# Nanobody design against a DUF3179 domain-containing protein from Actinomycetes

Target sequence: MNDVDRLLAQCSWLAEDISVGGPPEQHRPVKLPGLPAFSRLLSTATTTPVRIDGVGHELLAWGPAAARRGWLCRSPEPDDNGAEVPETLRSVWTATGGIVGHFGEPTSPWWWINCDAVLTREAAGSGVDGVFAAYRWMWTDEGLEVPVKSEDFVVVATEANGNLTLAHRRTGEIIWFAPDHAESGVSVLPGCPEYTLYTFDAAPDLPSWVEAGATQWGS

Starting nanobody: QVQLVESGGGSVQAGGSLRLSCAASGSISNIFAMGWFRQAPGKEREGVAALVTDDGDTYYANSVKGRFTVSLDNAKNTVYLQMNSLKPEDTALYYCAARQRLELSGGYYTYQRYWGQGTQVTVSA

The site lay within target residues M1 to P23: a helix carrying D5 and L8, a loop from S12 to D17, and a strand from I18 to V20 followed by two glycines. The nanobody's CDR3 paired with the strand, while its framework and CDR2 met target W13. All structures and outcomes here were predicted by computation, and none was measured in an experiment.

Round 1. F32Y in CDR1 and R101T in CDR3 came out behind the starting design in the prediction. Binder F32 had rested against target D5 and L8, and binder R101 had formed a salt bridge with D5. The variant could not be placed reliably. Losing the charge pair was a plausible cause, though neither mutation was tested alone.

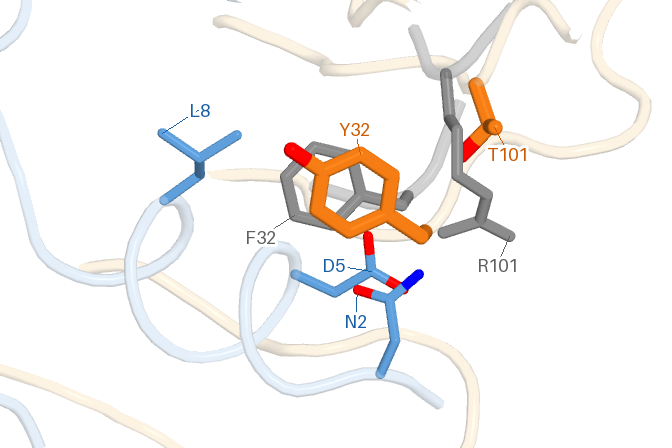
F32Y and R101T beside target N2, D5 and L8, with old side chains gray, new ones orange and target residues blue. In every panel, a dashed line is a polar contact in that particular model; some don't hold up in repeat predictions, and the text doesn't count them.

Round 2. F32L with R101L also fell behind the start. No dependable binding arrangement emerged. Leucine kept position 32 hydrophobic but could not supply a positive charge at 101 for target D5.

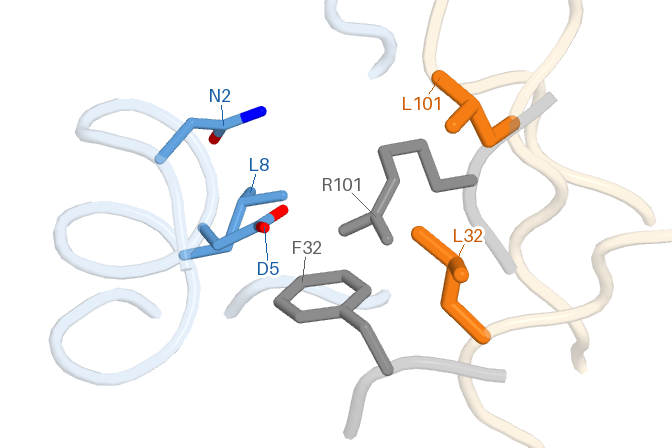
F32L and R101L near target N2, D5 and L8.

Round 3. R101Y and Y111T, both in CDR3, left the design behind the start. Binder Y111 had bridged helix and strand, lying against target V4, L8 and I18 and hydrogen-bonding to D5. Threonine probably lacked that reach, and the arginine facing D5 was gone too, but the new contacts were uncertain.

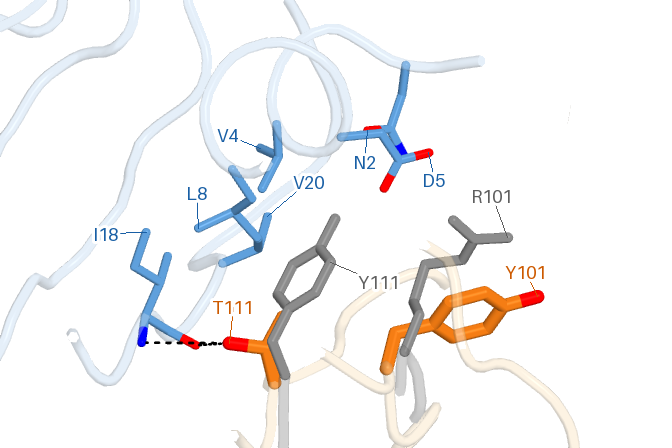
Y111T and R101Y with target V4, D5, L8 and I18.

Round 4. F32L with the CDR2 mutation A50G came out about level, and the start remained the running best. Binder L32 only grazed target D5, and G50 hardly reached target W13. Binder Y59 also lost target A9, and binder R113 its bond to the W13 backbone. These contacts appeared dispensable in this setting.

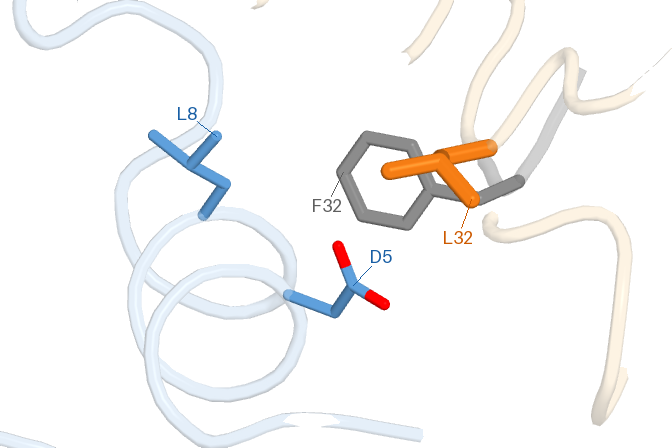
F32L beside target D5 and L8.

Round 5. Y108R and Y109A in CDR3 came out ahead in the prediction, and both were carried forward. Binder R108 still lay against target G21, without the tyrosine's hydrogen bond or G22 contact. Binder A109 lost a hydrogen bond to target N2 but kept its packing and backbone pairing with V20, which evidently needed no large side chain. Binder Y111 gained contact with V20, while F37 and A50 left target W13 and R113 lost its bond to target A15. A better-seated Y111 may have helped, but the contacts did not clearly explain the gain.

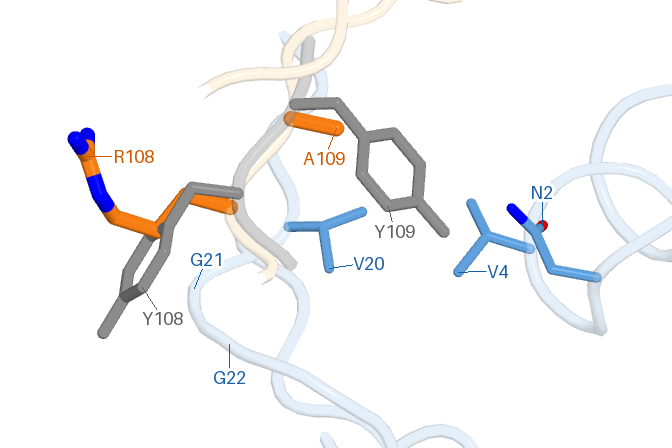
Y109A and Y108R with target N2, V20, G21 and G22.

Round 6. F32Y with the CDR3 mutation G106R finished behind the new running best. Binder Y32 kept target D5 but lost L8, perhaps because its added hydroxyl suited that hydrophobic spot poorly. Binder R106, like the glycine, only brushed target G22 and P23.

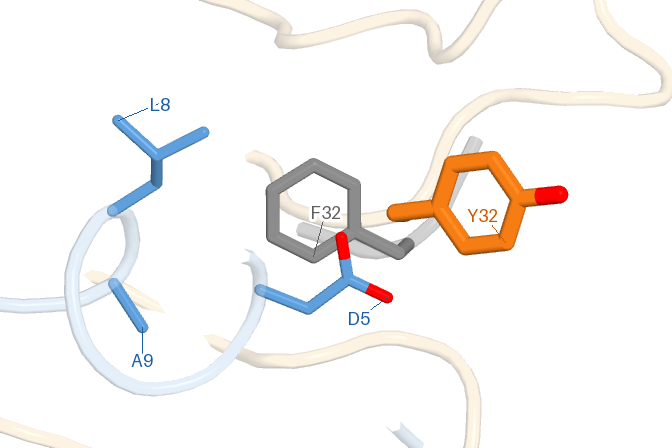
F32Y near target D5, L8 and A9.

Round 7. R108D and A109V put the design far behind. The old residues had lain against target G21 and V20, and the variant had no reliable placement. A short acid or a branched valine might have disturbed the strand pairing, but their effects could not be separated.

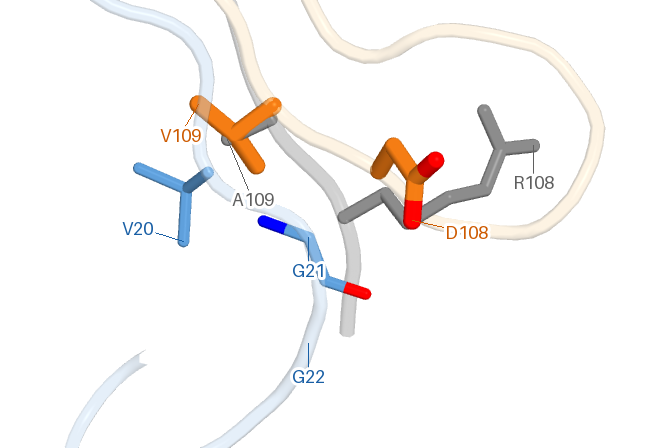
A109V and R108D beside target V20, G21 and G22.

Round 8. F32L with the reversion R108Y came out behind. Binder Y108 recovered its hydrogen bond to the backbone of target G21, and binder R113 gained contacts with target A15 and E16. However, binder L32 lost target L8 and scarcely met D5, so looser packing on the helix may have outweighed those additions.

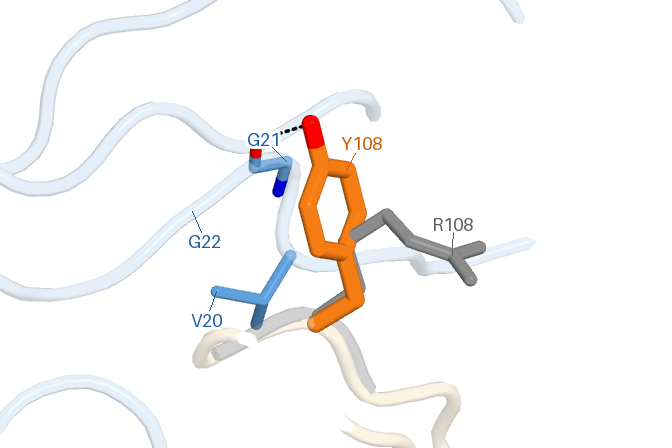
R108Y with target V20, G21 and G22.

Round 9. Pairing V52W in CDR2 with R108Y sent the design far behind. Binder V52 had sat against target M1, and the new complex was too uncertain to read. Since Y108 had fitted earlier interfaces, crowding by the bulky tryptophan seemed the likelier cause.

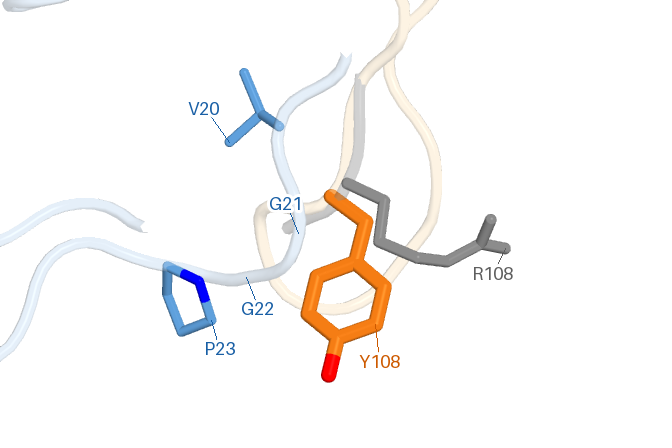
R108Y alongside target V20 to P23.

Round 10. R99L and R108E in CDR3 finished roughly even with the running best and were not kept. Binder R99 had only skirted the target loop, whereas L99 made hydrophobic contact with target L8. Binder E108 lay against target G21 as arginine had, suggesting that this contact needed no positive charge.

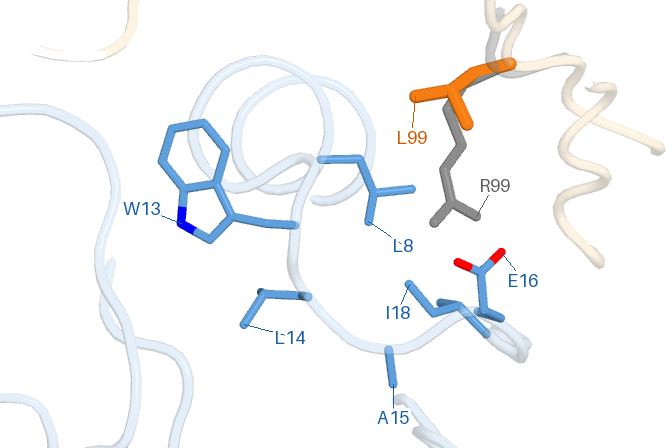
R99L among target L8, W13 to E16, and I18.

Round 11. V52A with the CDR3 mutation G107N made no clear difference, and neither was retained. The smaller A52 still reached target M1, N107 met target P23, and binder R113 formed a salt bridge with target E16. These extra contacts brought no predicted advantage.

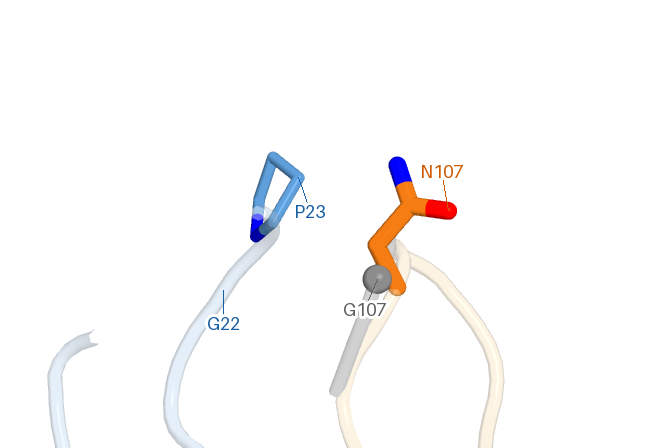
G107N beside target G22 and P23.

Round 12. F32L and the reversion A109Y trailed the running best. Binder Y109 made the same contacts with target V20 as alanine, so its ring added nothing evident. Binder L32 kept target D5 but lost L8, and binder V52 left target M1. Poorer packing around the helix was again a possible reason.

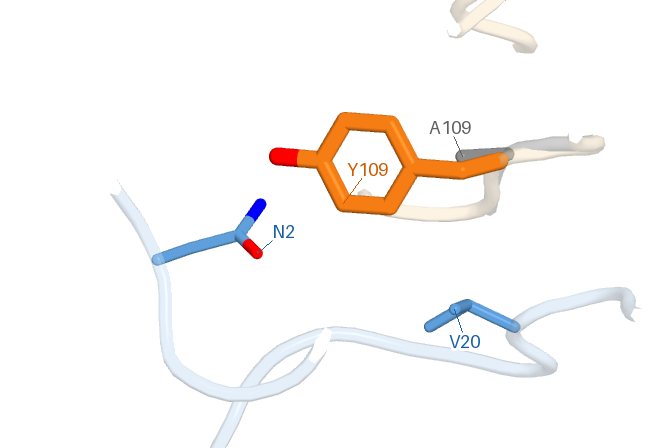
A109Y near target N2 and V20.

Round 13. With A109L and Y111D, the design came out far behind. Binder Y111 had hydrogen-bonded to target N2 and D5 and nestled among V4, L8, I18 and V20. No trustworthy arrangement emerged, but aspartate would be expected to suit a hydrophobic patch beside acidic D5 poorly.

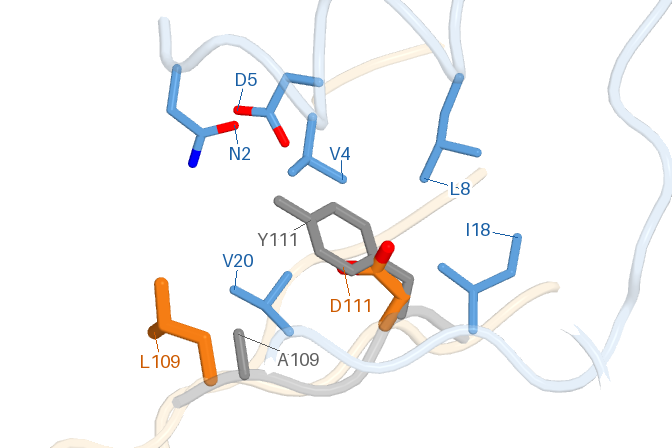
Y111D and A109L, laid onto the earlier design's pose, with target V4, D5, L8, I18 and V20.

Round 14. R99G with Y111L also landed far behind, and its placement was unresolved. Binder R99 had made only glancing contacts, although glycine could have loosened CDR3. Leucine at 111 kept hydrophobic character without the ring or hydroxyl, which suggested, alongside rounds 3 and 13, that tyrosine itself mattered.

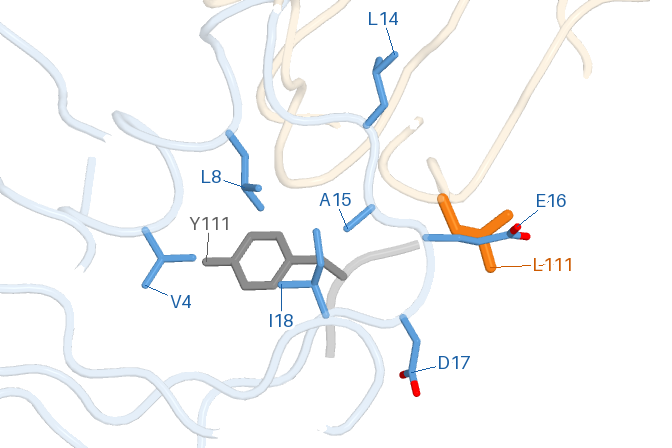
Y111L, laid onto the earlier design's pose, with target V4, L8 and L14 to I18.

Round 15. A33T in CDR1 and D54E in CDR2 moved ahead in the prediction and joined the running best. Position 33 lost its contact with target A9, and position 54, previously without a steady partner, brought a like charge near target D5. Neither change explained the result. The interface may have settled differently: binder F32 gained A9, F37 shifted from target L14 to W13, and R113 exchanged L14 packing for a hydrogen bond to the backbone of target S12. Binder V52 lost target M1.

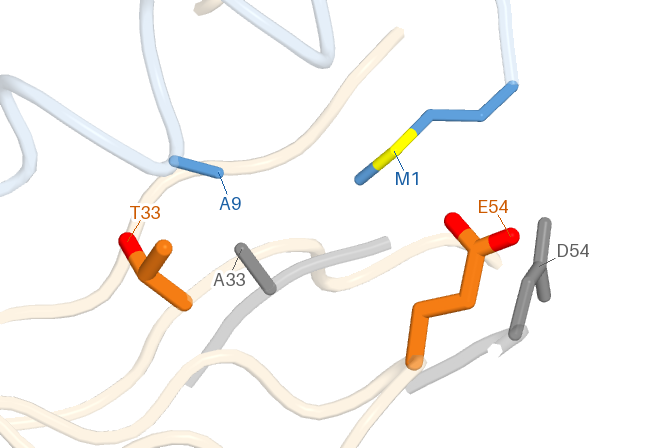
D54E and A33T with target M1 and A9.

Round 16. G106R and R113K in CDR3 dropped behind. Position 106 again hardly met the target. Binder R113 had hydrogen-bonded with target S12, L14 and D17, but lysine kept only S12. Arginine's broad guanidinium group was probably better able to span the loop's backbone oxygens.

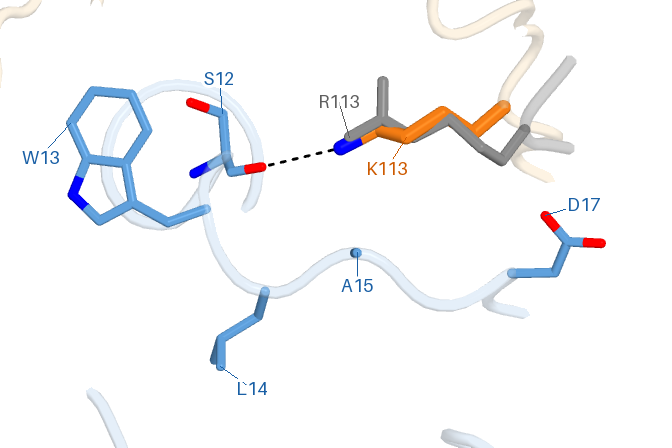
R113K beside target S12 to A15 and D17.

Round 17. L102N and Q112K in CDR3 came out ahead and were kept. Binder Q112 had barely reached target D17, whereas lysine formed a salt bridge with it. Binder R99 gained target L8 and framework W115 gained target A15, while F32 lost A9. Position 102 had no steady target contact before or after, making the charge pair the likelier, though unproven, explanation.

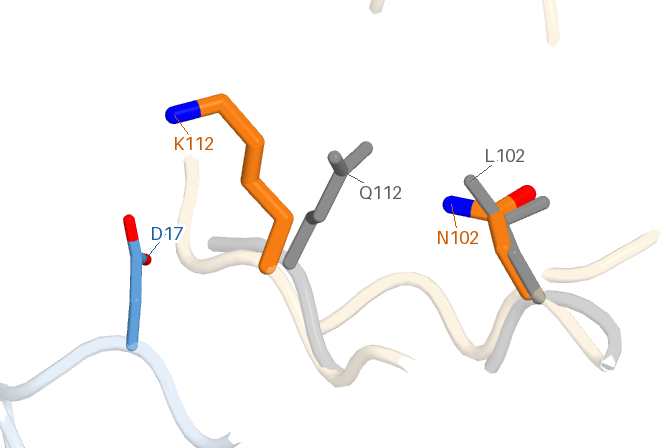
Q112K and L102N with target D17.

The round 17 design was the best overall, carrying A33T, D54E, L102N, Y108R, Y109A and Q112K. It came out far ahead of the start in the prediction, with a confidently modelled interface.

Final nanobody: QVQLVESGGGSVQAGGSLRLSCAASGSISNIFTMGWFRQAPGKEREGVAALVTEDGDTYYANSVKGRFTVSLDNAKNTVYLQMNSLKPEDTALYYCAARQRNELSGGRATYKRYWGQGTQVTVSA

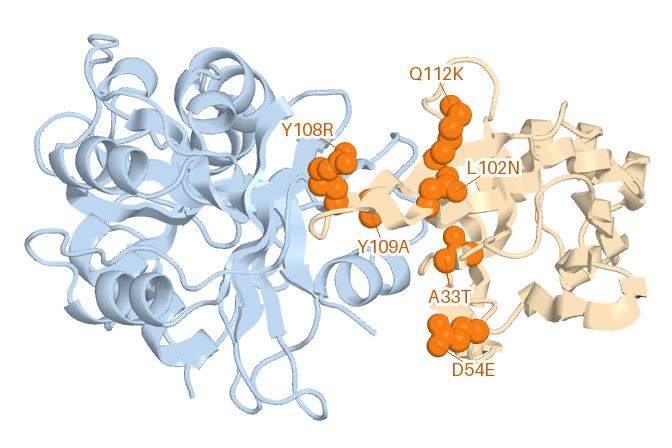
The final complex, with the target pale blue, the binder pale orange and side chains that differ from the start as orange spheres.

The predictions favored a CDR3 paired with the backbone of target I18 and V20, with tyrosine at binder position 111 covering V4, L8 and V20 and hydrogen-bonding to D5. Along the helix, they favored phenylalanine at binder position 32 against L8 and arginine at 101 opposite D5, with V52 and Y59 against A9. At the loop, they favored arginine at 113 for backbone hydrogen bonds and lysine at 112 opposite D17, with the binder's aromatic F37 and W115 covering target W13 and A15. Alanine sufficed at 109, and 108 appeared to accept a long side chain of either charge. Because mutations came in pairs, these assignments remained inferences. The predictions disfavored designs that replaced Y111, R101 or R113, put tryptophan at 52, or combined aspartate at 108 with valine at 109, and no design replacing F32 came out ahead.